# Side-chain changes in a nanobody modelled against superoxide dismutase

A largely helical protein surface that mixes charged and nonpolar side chains poses a twofold chemical problem: a binder must cover the hydrophobic groups without leaving buried polar groups unpartnered. Here the target was a superoxide dismutase from Pseudomonadota, possibly a single domain of it, and the binder was a nanobody.

Target sequence: MKTFVILTRRADGAAEHFKRLAKPEVLHVWQGFADGIVRAVHGLVAGPGAAFELESATFEEARDYIEALPYVRENLLHVQYCALKPFSDYEKLVSA

Starting nanobody: QVQLQESGGGLVQAGGSLRLSCAASGTGFTIIDDGWYRQAPGKEREFVAAIYLYDITAYADSVKGRFTISRDNAKNTVYLQMNSLKPEDTAVYYCAVVARLSGRRGRYTYWGQGTQVTVSS

All structures and reported effects on binding came from computation, not from experiment. Residues were numbered sequentially along each chain, without an antibody numbering scheme. Each step changed the incumbent, the best design up to that point, and was compared with it.

## CDR1, CDR2 and the target helices

With Y52R adopted in CDR2, the target was predicted to be held more weakly. Neither this variant nor the starting design could be placed reliably on the target, so contacts offered no explanation.

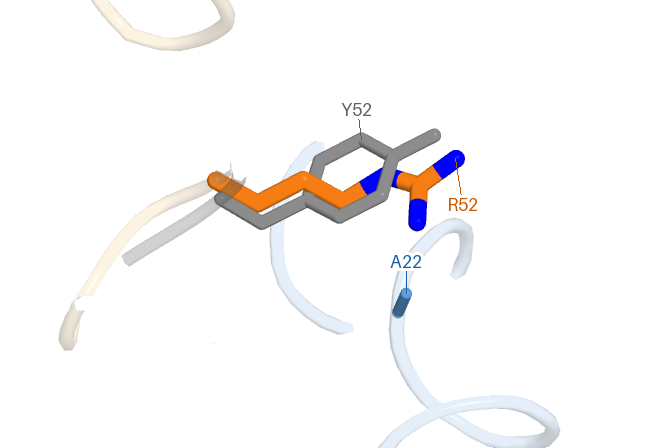
Y52R near target Ala22, with the old binder laid onto the new pose; close-ups show old side chains in gray, new ones in orange and target residues in blue. Throughout, dashed lines are the polar contacts of just the one model drawn; a bond that most other predictions lack is treated as absent in the text.

G35Y, in CDR1, was annotated as affinity-enhancing in the prediction and became the incumbent. The complex now had a defined arrangement, in which binder Tyr35 lay against target Arg73 and hydrogen-bonded to it. A side chain where glycine had none probably gave this helical arginine a surface to rest on.

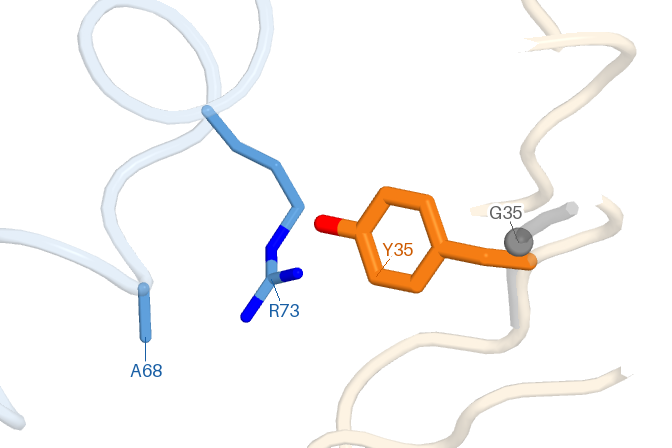
G35Y with target Ala68 and Arg73.

Grafting Y52E + Y108F onto the incumbent greatly loosened its modelled grip, and no reliable pose remained. Binder Tyr52 had covered target Leu21, Pro24 and Pro70 and hydrogen-bonded to Glu74, while binder Tyr108 in CDR3 had bonded to target Glu61. A carboxylate would be expected to suit neither that nonpolar patch nor the nearby acid, although the lost hydroxyl at 108 was not tested separately.

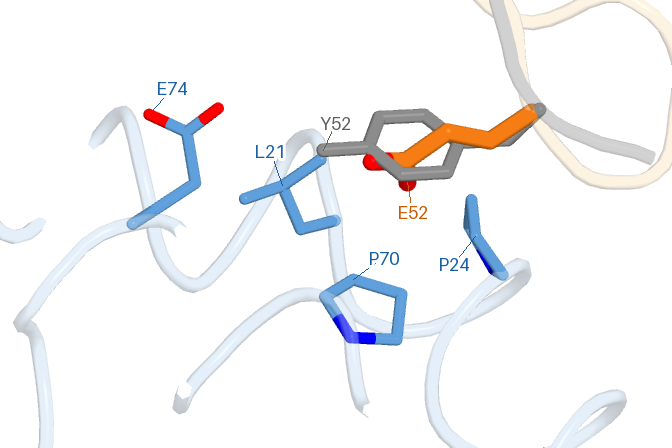
Y52E laid onto the earlier pose, with target Leu21, Pro24, Pro70 and Glu74.

With Y35F + Y52V, the target was expected to be held far more weakly. The pair removed the hydroxyls that had bonded to target Arg73 and Glu74, and the binding mode became uncertain. Valine was probably too short to span the patch that binder Tyr52 had covered.

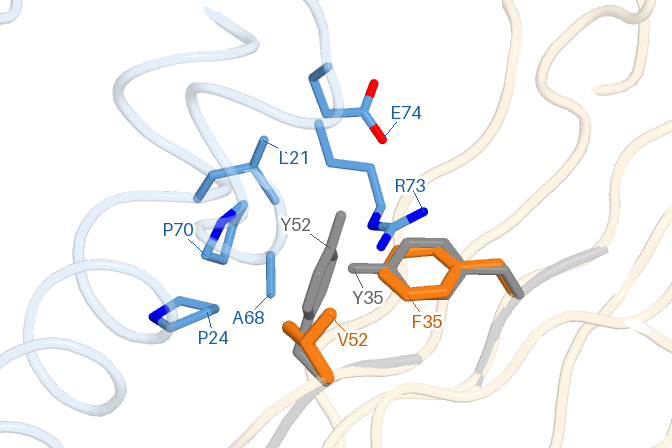
Y52V and Y35F laid onto the earlier pose, with target Leu21, Pro24, Pro70, Arg73 and Glu74.

## CDR3 and the region around target Glu61

R105G + Y108N was computed to be strongly affinity-lowering and gave no dependable pose. Binder Arg105 had hydrogen-bonded to the backbone of target Gly36 and Glu55 and rested on the Gly36–Ile37 loop, contacts that glycine could not reach. Binder Tyr108, with its bond to target Glu61, was replaced at the same time.

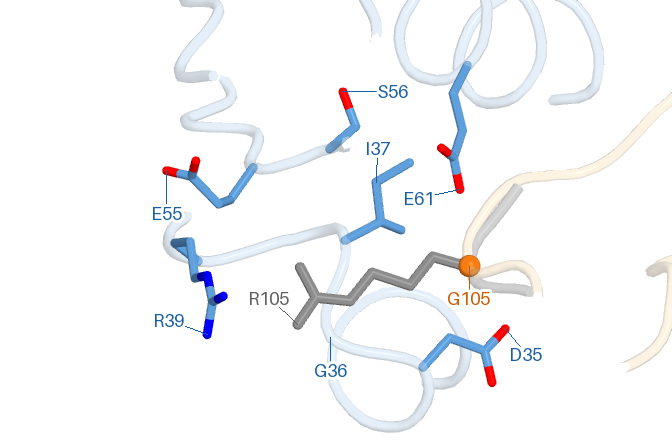
R105G with target Gly36, Ile37, Arg39, Glu55 and Glu61.

Grafting Y108V alone onto the incumbent left its predicted grip about unchanged, and the change was not kept. Valine lost the hydrogen bond to target Glu61 and made no persistent contact. That bond therefore seemed dispensable, which pointed to positions 52 and 105 as the likelier causes of the earlier losses.

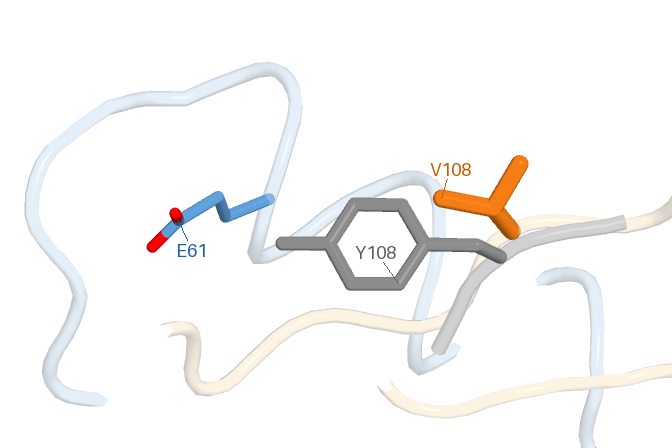
Y108V with target Glu61.

## CDR2 and the helix from target Arg20 to His28

With Y52L + L53I, the modelled hold was weaker and the placement uncertain. Binder Leu53 had contacted target Leu27, next to the patch under binder Tyr52. Both replacements were hydrophobic, suggesting that shape or the tyrosine hydroxyl mattered as well as nonpolar character.

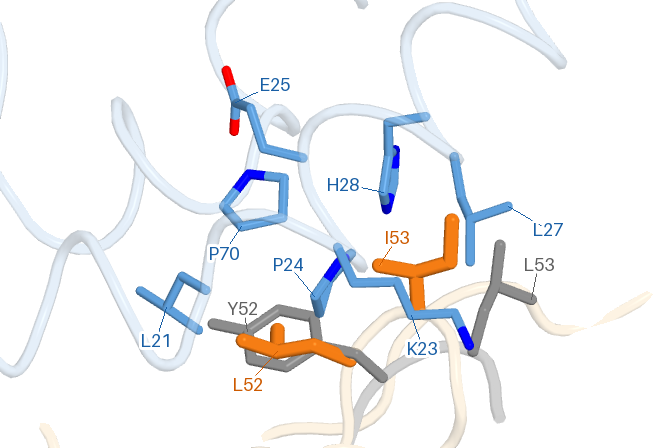
Y52L and L53I laid onto the earlier pose, with target Leu21, Pro24, Leu27 and Pro70.

D33S + A58K was predicted to lower affinity sharply, leaving no trustworthy pose. Binder Asp33 in CDR1 had hydrogen-bonded to target His28, and binder Ala58 had grazed target Arg20. Serine may have been too short for the first contact, or lysine may have been repelled by the arginine.

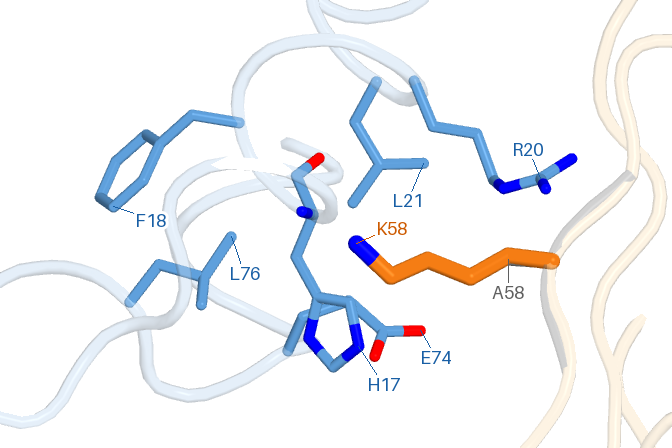
A58K laid onto the earlier pose, with target Arg20, Leu21 and Glu74.

Adding Y54W + A58I left the computed grip much the same, so the incumbent stayed. Binder Trp54 kept the tyrosine's contact with target Leu27 but lost Lys23, while binder Ile58 packed against target Arg20 and Leu21. Binder Arg107 also gained a hydrogen bond to target Gln31. The gains and the loss may have cancelled.

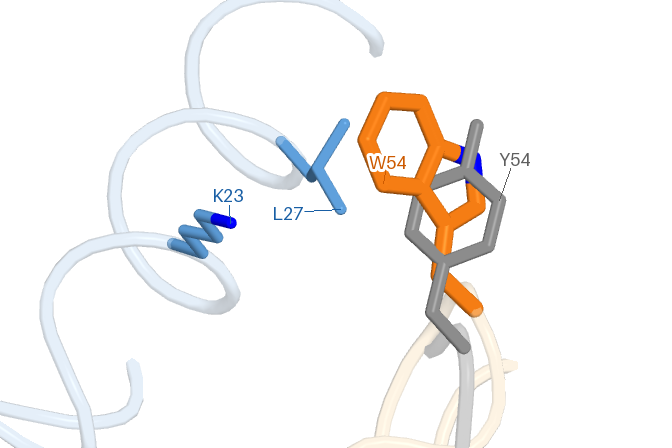
Y54W with target Lys23 and Leu27.

## CDR2, CDR3 and the target's acidic residues

With A58V + R104Y, the target was predicted to be held more tightly, and both changes were carried forward. Binder Arg104 had only skimmed target Glu61, whereas Tyr104 packed against it and hydrogen-bonded to Asp64. A ring with a hydroxyl plausibly fitted this acidic helix better than a flexible cation, although Val58, lightly touching target Arg20 and Leu21, may have contributed. Elsewhere, binder Tyr37 gained a bond to target Arg73, while binder Phe47, Val98 and Tyr108 lost contacts.

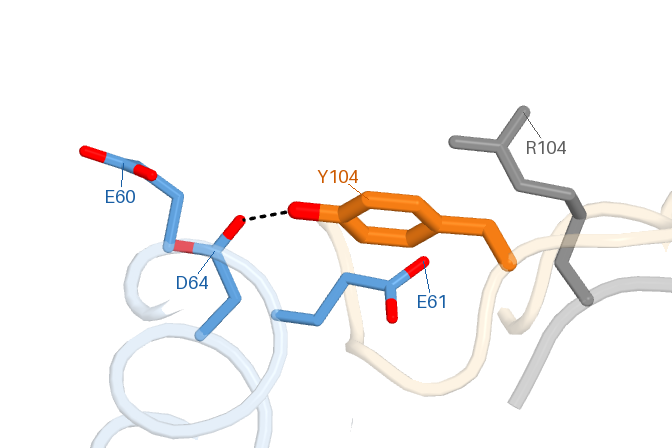
R104Y with target Glu60, Glu61 and Asp64.

R105D + R107Y was annotated as strongly affinity-lowering in the model, with no settled pose. Binder Arg107 had formed a salt bridge with target Asp35, bonded to Gln31 and lain against Tyr65 and Ala68. Tyrosine gave up that charge pairing, while aspartate at 105 could not donate arginine's hydrogen bonds to the target backbone.

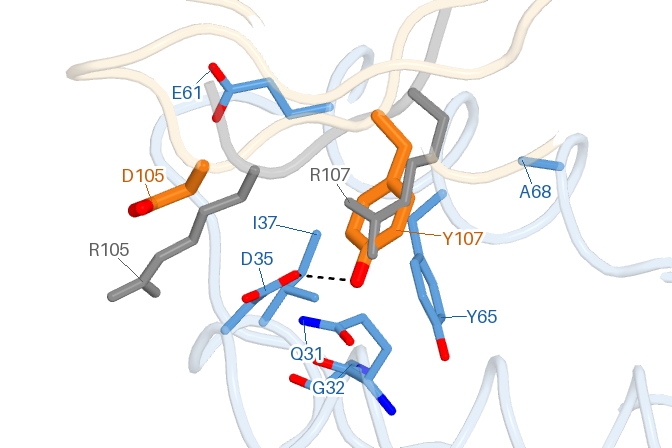
R107Y and R105D with target Gln31, Asp35, Ile37, Glu61, Tyr65 and Ala68.

Grafting I56D + R105Y onto the incumbent greatly loosened the predicted grip and left the pose undefined. Binder Ile56 in CDR2 had packed against target Lys23 and Pro24, a contact poorly suited to a small carboxylate. Tyrosine at 105 was also unlikely to reproduce arginine's backbone bonds.

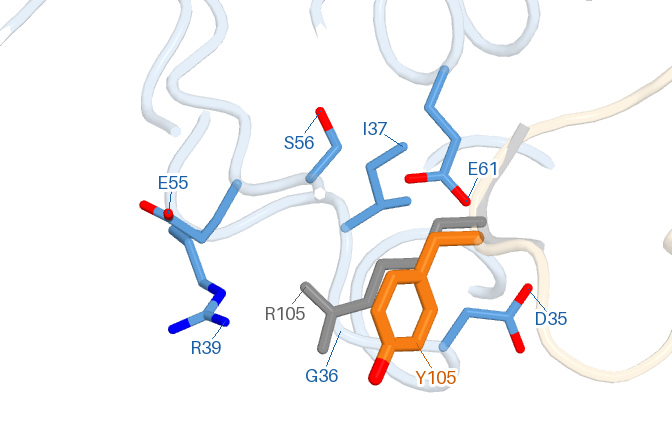
R105Y with target Gly36, Ile37, Arg39, Glu55 and Glu61.

With V58I + R105G, the expected hold was weaker, again without a reliable placement. Isoleucine at 58 had been tolerated alongside Y54W, so the loss of binder Arg105 was the more likely cause. Its bonds to target Gly36 and Glu55 apparently outweighed its proximity to the like-charged target Arg39.

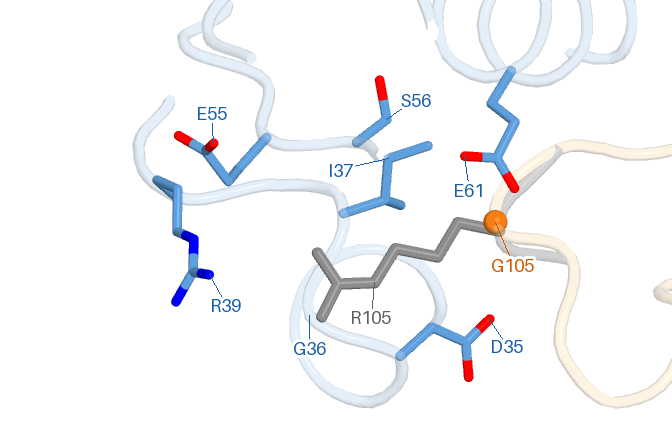
R105G with target Gly36, Ile37, Arg39, Glu55 and Glu61.

## Contacts across the three binder loops

Y52W + Y104M was computed to be strongly affinity-lowering, and its binding mode was unresolved. Tryptophan may have been too bulky for the space at target Leu21, Pro24 and Pro70, while methionine lacked the hydroxyl that had bonded to target Asp64. The two effects could not be separated.

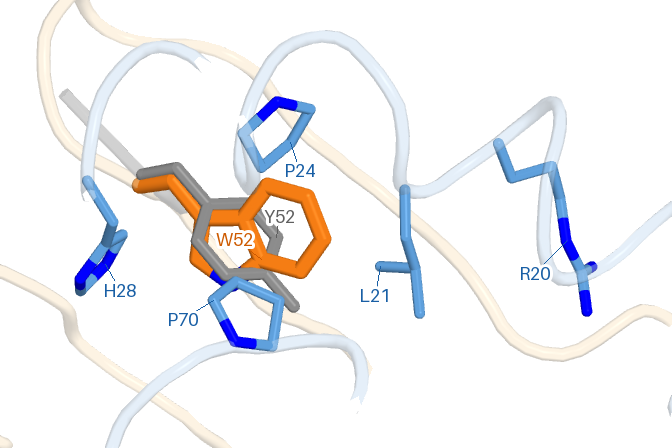
Y52W laid onto the earlier pose, with target Leu21, Pro24, His28 and Pro70.

Introducing Y35Q left the modelled grip essentially unchanged, and it was not retained. Binder Tyr35 by then only packed against target Arg73, and glutamine substituted a hydrogen bond. Binder Ile56 gained a contact with target Leu27, while binder Asp33, Tyr37 and Tyr52 lost contacts. Position 35 apparently did not require a ring.

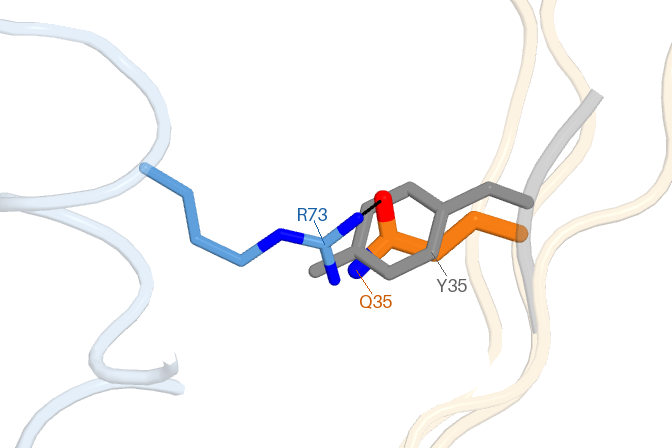
Y35Q with target Arg73.

With I56Y, the target was predicted to be held about equally tightly, and the incumbent stood. Tyrosine covered target Lys23 and Pro24 just as isoleucine had, so its extra bulk and hydroxyl found no new partner.

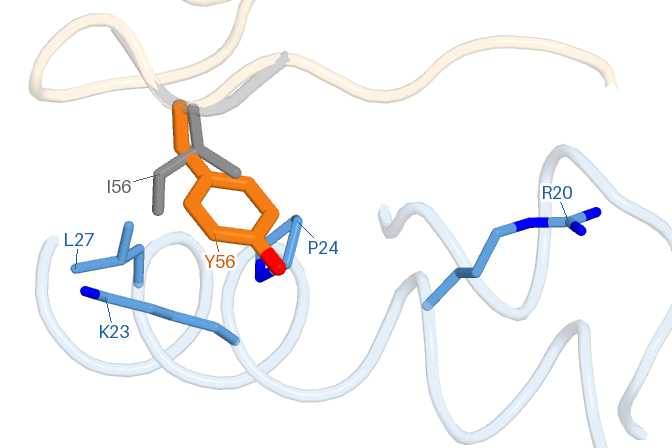
I56Y with target Arg20, Lys23, Pro24 and Leu27.

Y35F + G103S was annotated as affinity-preserving in the prediction and was set aside. Binder Phe35 still lay against target Arg73, and Ser103, like glycine, only brushed target Glu61. Packing against target His28 passed from binder Asp33 to Leu53. The tolerance of phenylalanine suggested that Y52V had driven the earlier loss with Y35F + Y52V.

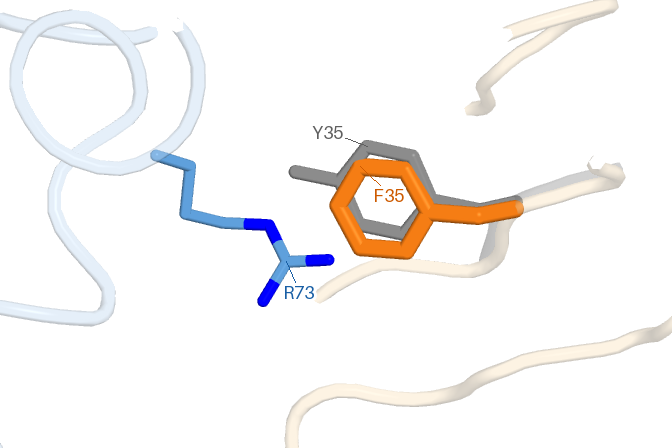
Y35F with target Arg73.

Grafting R107W + Y108V onto the incumbent greatly improved its predicted grip, and both changes were kept. Binder Trp107 replaced the salt bridge to target Asp35 with a hydrogen bond and packed against His28 and Gln31 as well as Tyr65 and Ala68. Binder Val108, like the tyrosine, made only marginal contact with target Asp64. Binder Tyr52 and Thr109 gained contacts with target His28 and Arg73, respectively, although binder Tyr37 lost its bond to Arg73 and binder Asp61 approached the like-charged target Glu16. Since Y108V had been neutral in an earlier background, the broad indole, bridging two helices while donating a hydrogen bond, was the probable source of the gain.

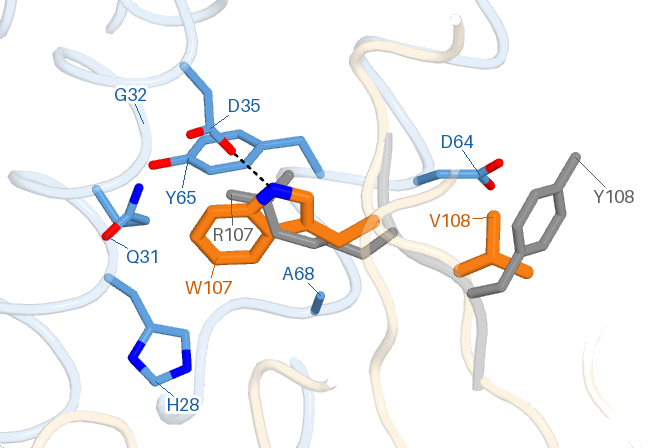
R107W and Y108V with target His28, Gln31, Asp35, Asp64, Tyr65 and Ala68.

## The assembled interface

The best design carried G35Y + A58V + R104Y + R107W + Y108V. Its predicted binding was far better than that of the starting nanobody, although the modelled interface was only moderately certain.

Final nanobody: QVQLQESGGGLVQAGGSLRLSCAASGTGFTIIDDYWYRQAPGKEREFVAAIYLYDITVYADSVKGRFTISRDNAKNTVYLQMNSLKPEDTAVYYCAVVARLSGYRGWVTYWGQGTQVTVSS

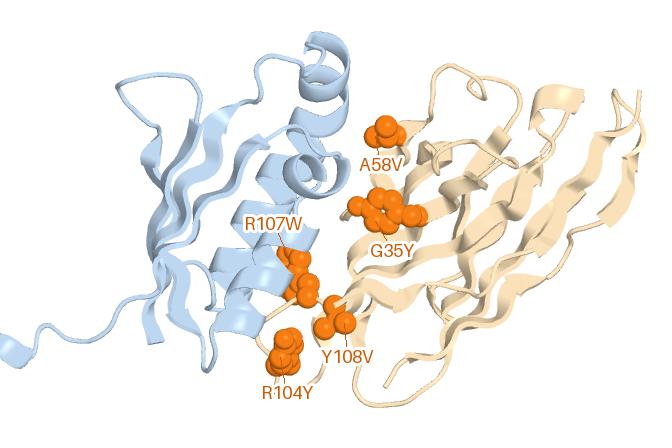
The final complex, with the target in pale blue, the binder in pale orange and side chains that differ from the start as orange spheres.

The predictions favored tyrosine at binder position 52 over target Leu21, Pro24 and Pro70, and arginine at 105 for the backbone of target Gly36 and Glu55. Every variant that replaced either residue fared worse, though most carried a second change. They also favored tryptophan at 107 between target His28, Gln31, Tyr65 and Ala68, and tyrosine at 104 against target Glu61 and Asp64, each combining packing with a hydrogen bond to an acid.

Binder position 35 benefited from a side chain able to reach target Arg73, whether tyrosine, phenylalanine or glutamine. Positions 53, 54, 56 and 58 suited nonpolar or aromatic side chains along the helix from target Arg20 to His28, with binder Asp33 bonding to His28, while position 108 needed no hydrogen bond. On the less direct evidence of paired changes, the predictions argued against placing aspartate at 56 or lysine at 58, and against giving up the side chains at 33 and 104 that supplied hydrogen bonds.